# Reading the interface of a minibinder with antibiotic biosynthesis monooxygenase

The surface this binder covers on antibiotic biosynthesis monooxygenase is formed by several helices and the strands beside them, with hydrophobic side chains lying among polar and charged ones. The 65-residue minibinder meets it with two helices and a C-terminal loop.

Target sequence: MSESILLINTMQIRQGELEDFQESVKRSIEFVETNGPQLLVEVYVDEENLQAYSVQFYPDSESMLFHWQISDPYIHDVMKHSTVRRLDIYGQPNHAVMEGIRSFAKNEIIVSITPHFVGFHRFQPKESLRCNRSTLRRLIRYS

Starting binder: ANLTEAEARAIANAIWKEIFKAIREDDEEKDKKKKEEKRKKVERLAAALFAFMRENGGAGPHVFF

Predicted complex (target, then binder):
């Protein structure tokens, strides 16, 4: 019974690697849109300053852990072209998420974790994708 | 170590399955004393997984994206 988590990952893109970074991010987003648990993923790129911001909204800590499990090679590819500068986390991650943050965000990465106070969102859960999957199953059957 | 990328991922996935099982068992446990022990199991499994991932290079810093 964990809370939702809003995460903002601020990355520095390596000099001369902007296009490779953007391509790796596109591959990751395509995979996550189909397979991932996030209710929102938006990536913003400041090309002049070679900085990127990945904004992600997870329905719970388990969904964040699931993303870490399934997206490993895509995240690894993005990290070839960038370094993380900071992680801003809003919510109350469970103990397993906290252990992952502690293990990977050592020394050179700013980590901020701020608990939820009040708010709302109107994102639909993963089940709206199952309505779309019903349409896809019809297409496969008739082709 | 000597593990291929695929072998390391398979081991990590096995540990991931144990972590998700332990989280569900912790969530379902109502006895305060038993719940604390189940929470500690989750923490131990997570620590072992993330140490394994760091040592085997193929699982980059997933928490960052």
């Amino acid at each position: 019974m964990s809370e939702s988590i809003l995460l903002i990952n601020t990355m520095q893109i390596r000099q001369g690697e902007l296009e490779d970074f953007q391509e790796s991010v596109k591959r990751s987003i395509e995979f996550v849109e189909t397979n991932g648990p996030q209710l929102l993923v938006e990536v913003y790129v400041d090309e002049e300053n070679l900085q990127a911001y990945s904004v992600q909204f997870y329905p719970d800590s388990e969904s964040m852990l699931f993303h870490w499990q399934i997206s490993d090679p895509y995240i690894h590819d993005v990290m070839k072209h960038s370094t993380v500068r900071r992680l801003d986390i809003y919510g109350q991650p469970n103990h397993a998420v906290m252990e992952g943050i502690r293990s990977f965000a050592k020394n050179e990465i700013i980590v901020s974790i701020t608990p939820h106070f009040v708010g709302f969102h109107r994102f639909q859960p993963k089940e709206s994708l199952r309505c779309n999957r019903s349409t896809l199953r019809r297409l496969i059957r008739y082709s | 170590a000597n593990l291929t990328e695929a072998e390391a991922r398979a081991i990590a996935n096995a540990i991931w399955k144990e972590i998700f099982k332990a989280i569900r068992e912790d969530d379902e446990e109502k006895d305060k004393k038993k719940k604390e022990e189940k929470r500690k199991k989750v923490e131990r499994l997570a620590a072992a997984l993330f140490a394994f991932m760091r040592e085997n290079g193929g699982a980059g810093p997933h928490v960052f994206f």

Every effect here comes from comparing computed structures of the complex, so neither contacts nor outcomes are measured. Each round makes one change to the parent sequence, the best binder up to that point, and only an improvement is carried forward.

## The two helices

What happens when binder aspartate 27, in the first helix, changes to phenylalanine? Binding is predicted to diminish sharply. Asp27 lies near the target's Glu62, so removing its like charge might seem helpful, yet the variant cannot be placed reliably on the target. The contacts do not explain the loss.

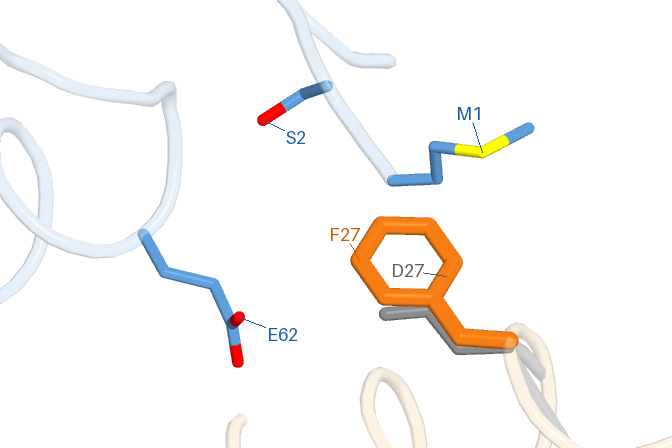
Aspartate 27 to phenylalanine, overlaid on the parent's pose, with the old side chain gray, the new one orange and target Met1, Ser2 and Glu62 blue. These views use one predicted model apiece and draw its polar contacts as dashes; some don't hold up in repeat predictions, and the text doesn't count them.

In the second helix, what comes of changing phenylalanine 50 to valine? This is predicted to diminish binding greatly. The ring rests against target Trp68, Glu99, Gly100, Ser103 and Phe104, and with valine no dependable complex emerges. A glycine leaves room on the target's helix, and phenylalanine probably fits that space closely.

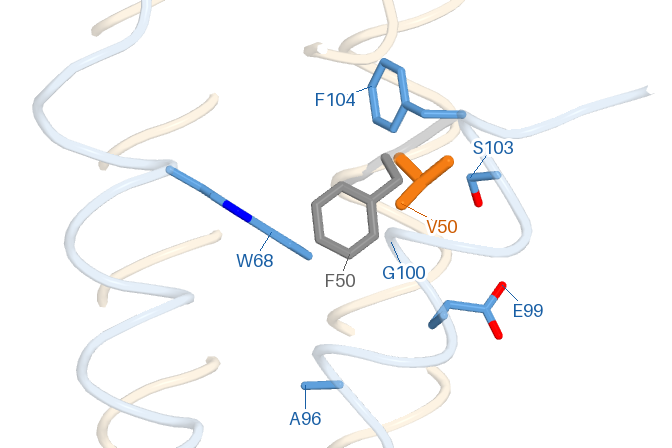
Phenylalanine 50 to valine, overlaid on the parent's pose, with target Trp68, Gly100 and Phe104.

## The loop and the first helix

How does the binder's terminal residue respond to changing phenylalanine 65 to glutamine? Predicted binding stays about the same. The ring contacts target Met11, Val25, Ser28, Ser54, Ile75 and Val78, while its backbone hydrogen-bonds to Gln56 and His67. Glutamine keeps Ile75, Val78 and the Gln56 bond, and adds a hydrogen bond to Ser28. That bond, with a new contact between binder His62 and target Phe104, may offset the losses.

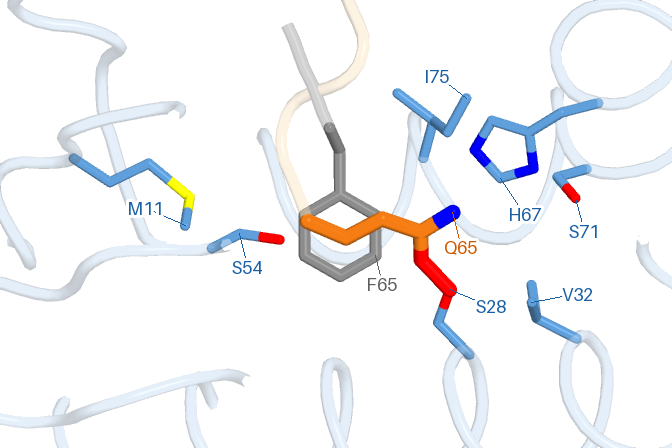
Phenylalanine 65 to glutamine, among target Met11, Ser28, Ser54, His67 and Ile75.

What about valine 63 to leucine, also in the loop? The prediction hardly moves. Valine lies against target Trp68, Leu87 and Phe104, whereas leucine meets Ile75 and Met79. Binder Pro61 and His62 pick up target Gly100 and Phe104, respectively, so the loop appears to trade one set of contacts for a comparable one.

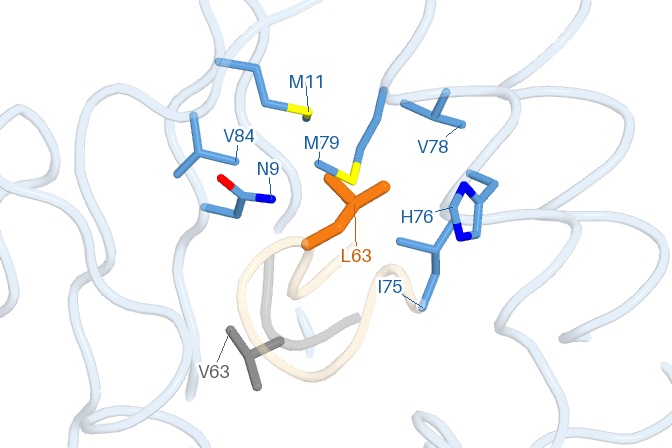
Valine 63 to leucine, with the parent overlaid on the new pose, near target Ile75, Met79 and Val84.

Back in the first helix, what does asparagine 13 to valine do? It is predicted to diminish binding. The asparagine amide hydrogen-bonds to target Gln69, and the valine variant has no trustworthy pose. Valine's side chain cannot make that bond and is a poor helix former, and either could contribute.

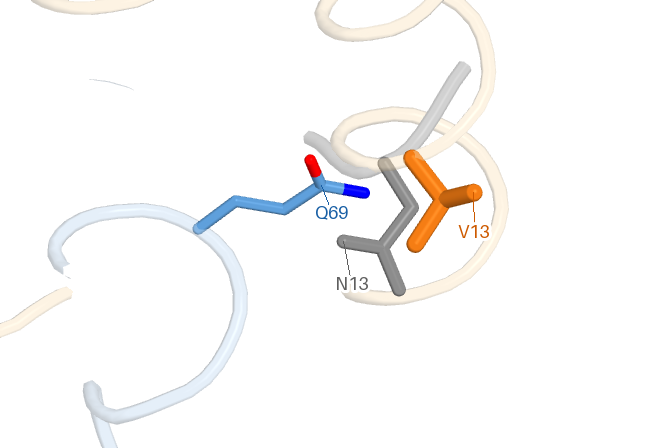
Asparagine 13 to valine, beside target Gln69.

What follows from alanine 59 to serine in the loop? Binding is expected to be essentially unchanged. Alanine sits against target Asp72, while serine only grazes Asp72, His76 and Phe104. The original contact probably contributes little.

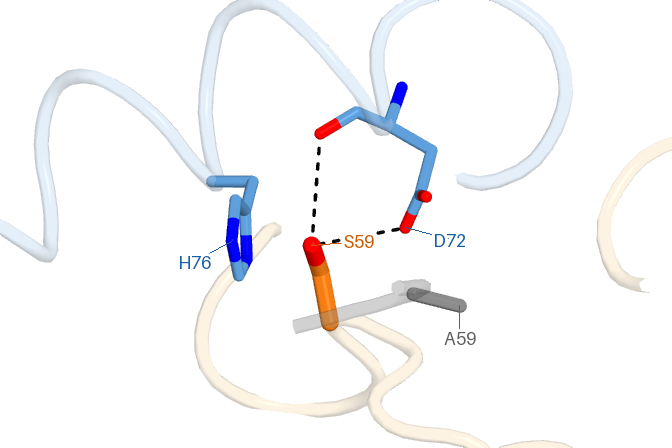
Alanine 59 to serine, near target Asp72 and His76.

And a much larger side chain there, alanine 59 to tyrosine? Again, predicted binding holds level. The ring leans on target His76 in place of Asp72, which suggests that this position has room for quite different shapes.

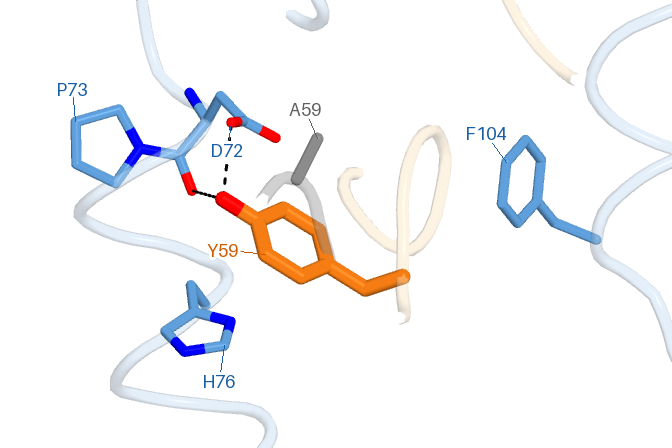
Alanine 59 to tyrosine, with the parent overlaid on the new pose, near target Asp72, Pro73, His76 and Phe104.

## Around target Leu65 and Trp68

How does the first helix take phenylalanine 20 to valine? The change is predicted to diminish binding severely. Phe20 covers target Leu65 and Phe66, and without it the binder's placement becomes uncertain. Valine is also hydrophobic, but is probably too short to span that patch.

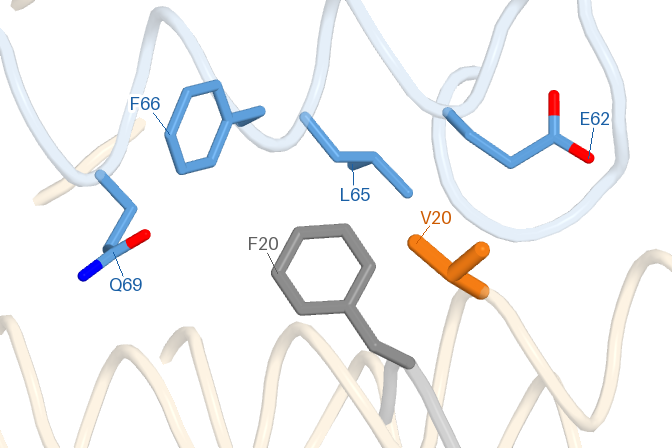
Phenylalanine 20 to valine, with target Glu62, Leu65, Phe66 and Gln69.

What if alanine 46, in the second helix, changes to arginine? Predicted binding diminishes steeply. The alanine methyl tucks against target Ala96 and Glu99. Arginine could in principle pair with that glutamate, but no convincing complex forms, likely because the helices approach too closely for so long a side chain.

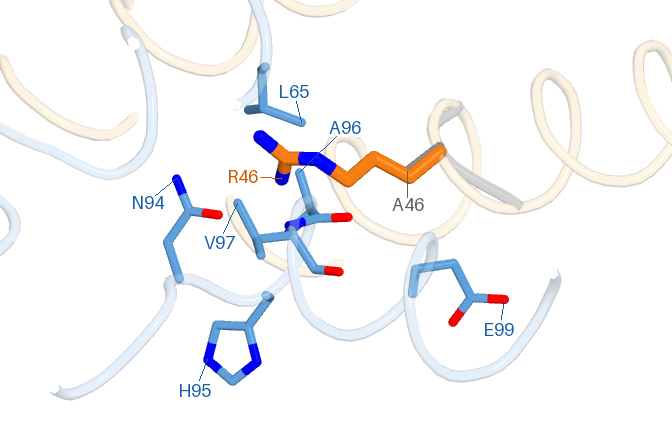
Alanine 46 to arginine, overlaid on the parent's pose, with target Leu65, Ala96 and Glu99.

What does an aromatic ring do in the loop, with valine 63 to phenylalanine? It makes little difference to predicted binding. Valine's packing against target Trp68, Leu87 and Phe104 gives way to glancing contact with Ile75 and Phe104. As with leucine, the precise fit of this side chain seems dispensable.

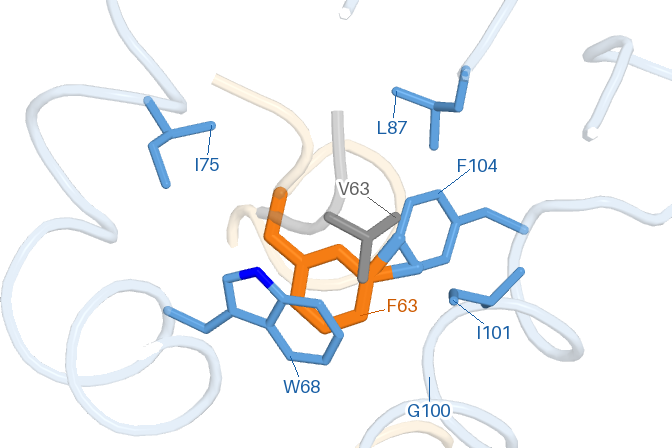
Valine 63 to phenylalanine, among target Trp68, Ile75, Leu87 and Phe104.

And a charge in the loop, glycine 60 to aspartate? Modelled binding is much as before. Glycine just brushes target Asp72 and Phe104, and aspartate finds no lasting partner, presumably leaving its charge in water. Elsewhere, binder Phe20 gains contact with target Leu136.

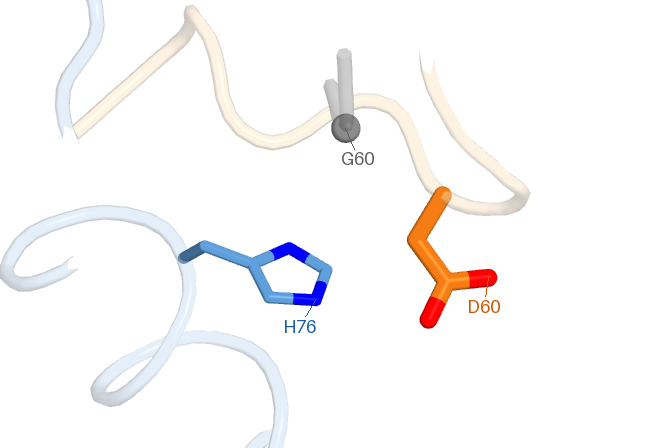
Glycine 60 to aspartate, near target His76.

What results from tryptophan 16 to leucine in the first helix? Binding is predicted to diminish greatly. The broad indole lies across target Leu65, Trp68 and Gln69, while the leucine variant finds no well-defined position. The likely reason is that leucine covers too little of this surface.

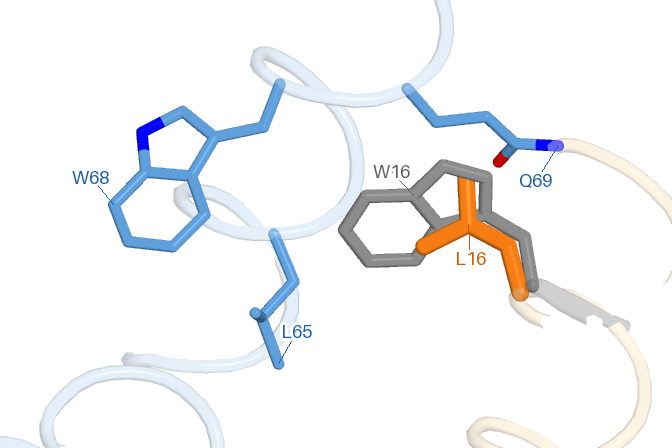
Tryptophan 16 to leucine, overlaid on the parent's pose, with target Leu65, Trp68 and Gln69.

## The loop and the second helix

What happens when proline 61 changes to glutamine? This is predicted to boost binding, and the variant becomes the parent sequence. Proline rests on target Phe104, whereas glutamine reaches from the loop to Val84 and Ile109 and hydrogen-bonds to the Val84 backbone. Binder Val63 also gains a backbone bond to target Trp68, although binder Phe20 loses target Phe66. Both the amide and a backbone freed from proline's ring may help.

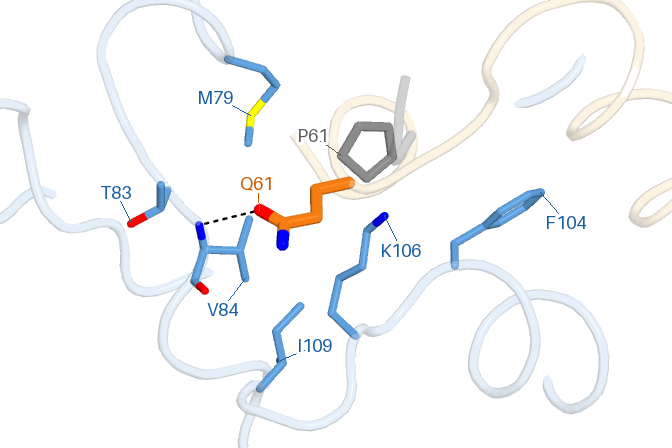
Proline 61 to glutamine, with target Val84, Phe104 and Ile109.

With binder Gln61 in place, how does arginine 39 to tyrosine fare? It diminishes predicted binding. In the second helix, arginine lies along target His95, while tyrosine hydrogen-bonds to Asn94. Binder Val42 loses target Ala96, binder Glu43 its bond to target His95, and binder Ala46 its contact with target Glu99. This loosening seems to outweigh binder Phe20's added contacts with target Phe66 and Gln69.

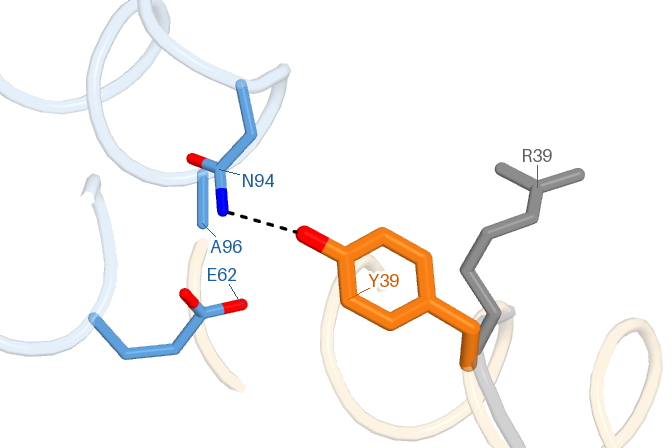
Arginine 39 to tyrosine, with the parent overlaid on the new pose, near target Glu62, Asn94 and Ala96.

What does an added hydroxyl do, in phenylalanine 50 to tyrosine? It is predicted to diminish binding sharply. The parent's ring nestles among target Trp68, Glu99, Gly100, Ser103 and Phe104, but the variant cannot be positioned with any assurance. Together with the valine result, this suggests a snug site that needs filling yet cannot house a polar tip.

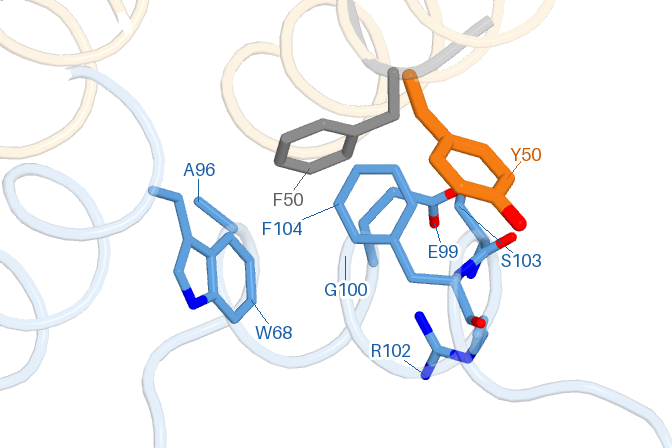
Phenylalanine 50 to tyrosine, overlaid on the parent's pose, with target Trp68, Gly100, Ser103 and Phe104.

One turn further along, what of arginine 54 to proline? Binding is expected to diminish. Arginine hydrogen-bonds to the backbone of target Ser103, despite the like charge of Lys106 nearby. Proline makes no consistent contact and may distort the helix. Target Glu99 loses binder Ala47 and now meets binder Glu43, another acid, while binder Gln61 gains target Met79.

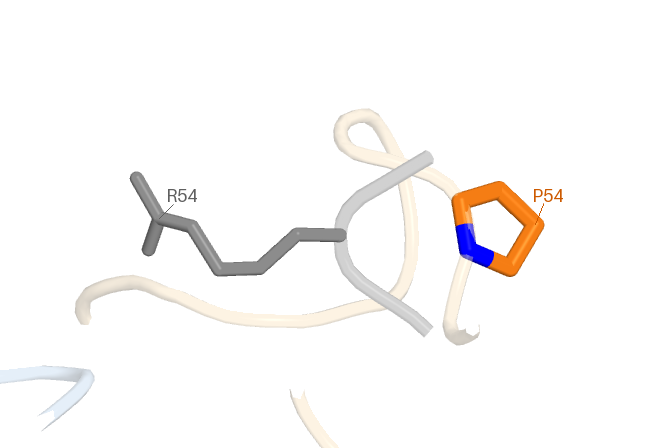
Arginine 54 to proline, with the parent overlaid on the new pose and no target residue close enough to draw.

## Around target Ala96 and Asp72

What comes of moving a branch point in the first helix, isoleucine 19 to leucine? The change is predicted to boost binding and joins Gln61 in the parent sequence. Isoleucine scarcely reaches target Ala96, whereas leucine settles against it, though binder Phe50 loses target Ser103. Closer packing and leucine's greater preference for helices are plausible reasons.

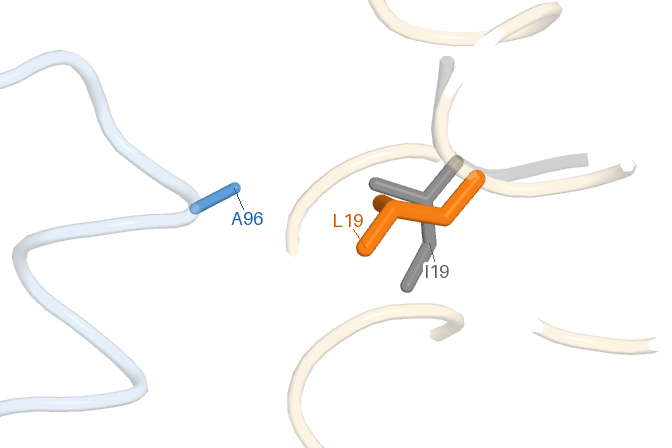
Isoleucine 19 to leucine, beside target Ala96.

Late in the second helix, what does glycine 57 to leucine do? It boosts predicted binding, so it too is carried forward. Glycine has no regular partner, and leucine only skims target Asp72 and His76. However, binder Arg9 gains a salt bridge to Asp72, and binder His62 a hydrogen bond to His76. The benefit may be indirect, with a firmer helix positioning these other residues.

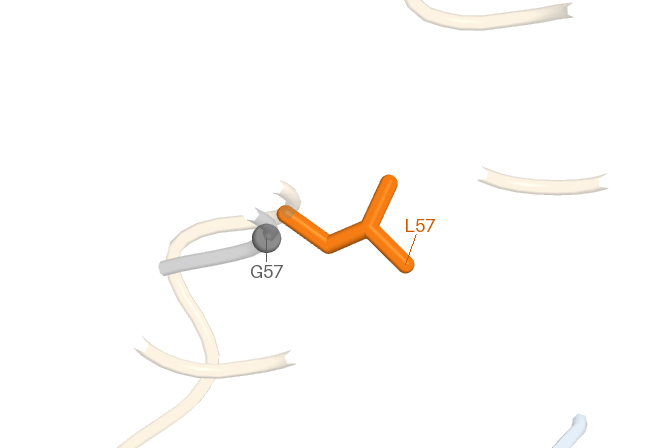
Glycine 57 to leucine, with no target residue close enough to draw.

In this parent sequence, how does valine 63 to isoleucine compare? Predicted binding is about equal, so valine stays. Both residues contact target Trp68 and Phe104 and make a backbone bond to Trp68, but isoleucine lacks the one to His67. Binder His62 loses its bond to target His76, while binder Arg9 gains target Pro73. The position again appears tolerant of hydrophobic replacements.

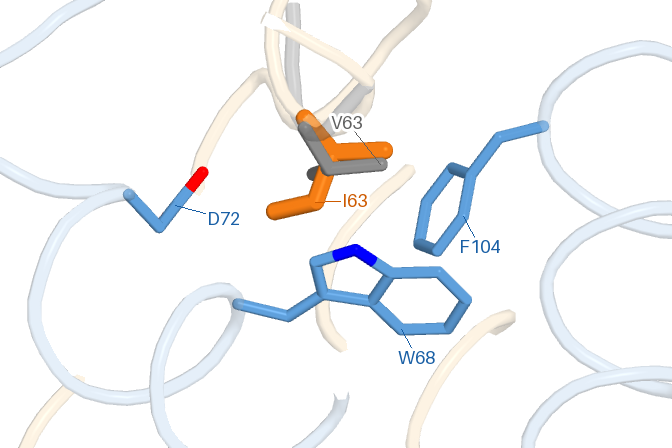
Valine 63 to isoleucine, with target Trp68, Asp72 and Phe104.

## The whole interface

The best design combines proline 61 to glutamine, isoleucine 19 to leucine and glycine 57 to leucine. Together they are predicted to boost binding greatly over the starting binder, and the interface is modelled with confidence.

Its sequence: ANLTEAEARAIANAIWKELFKAIREDDEEKDKKKKEEKRKKVERLAAALFAFMRENLGAGQHVFF

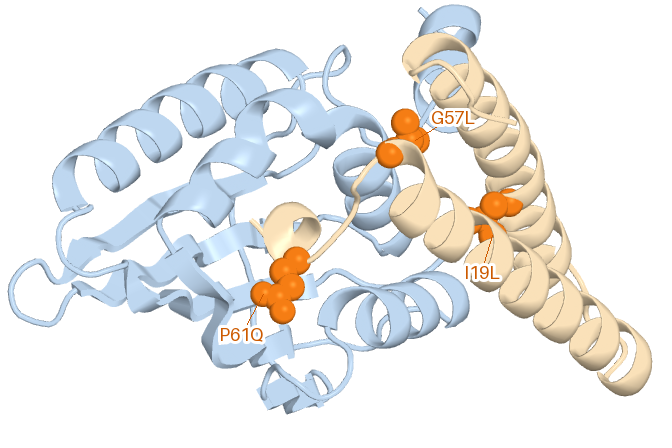
The whole complex, with the target pale blue, the binder pale orange and side chains that differ from the start as orange spheres.

So what does this target want from a binder? The predictions favor aromatic anchors on the binder's helices: Trp16 across target Leu65, Trp68 and Gln69, Phe20 against target Leu65, and Phe50 among target Trp68, Gly100 and Phe104. Around these, they favor a small Ala46 and a leucine at 19 facing target Ala96, a hydrogen-bonding Asn13 opposite target Gln69, and arginines at 39 and 54 beside target His95 and Ser103. They also prefer a helix-forming leucine at binder position 57 and a glutamine at 61 reaching toward target Val84.

The binder's loop is more forgiving, with the replacements tried at 59, 60, 63 and 65 leaving predicted binding about level. What the predictions advise against lies in its helices: shrinking an aromatic anchor, adding a hydroxyl at 50, or placing valine at 13, phenylalanine at 27, tyrosine at 39, arginine at 46 or proline at 54.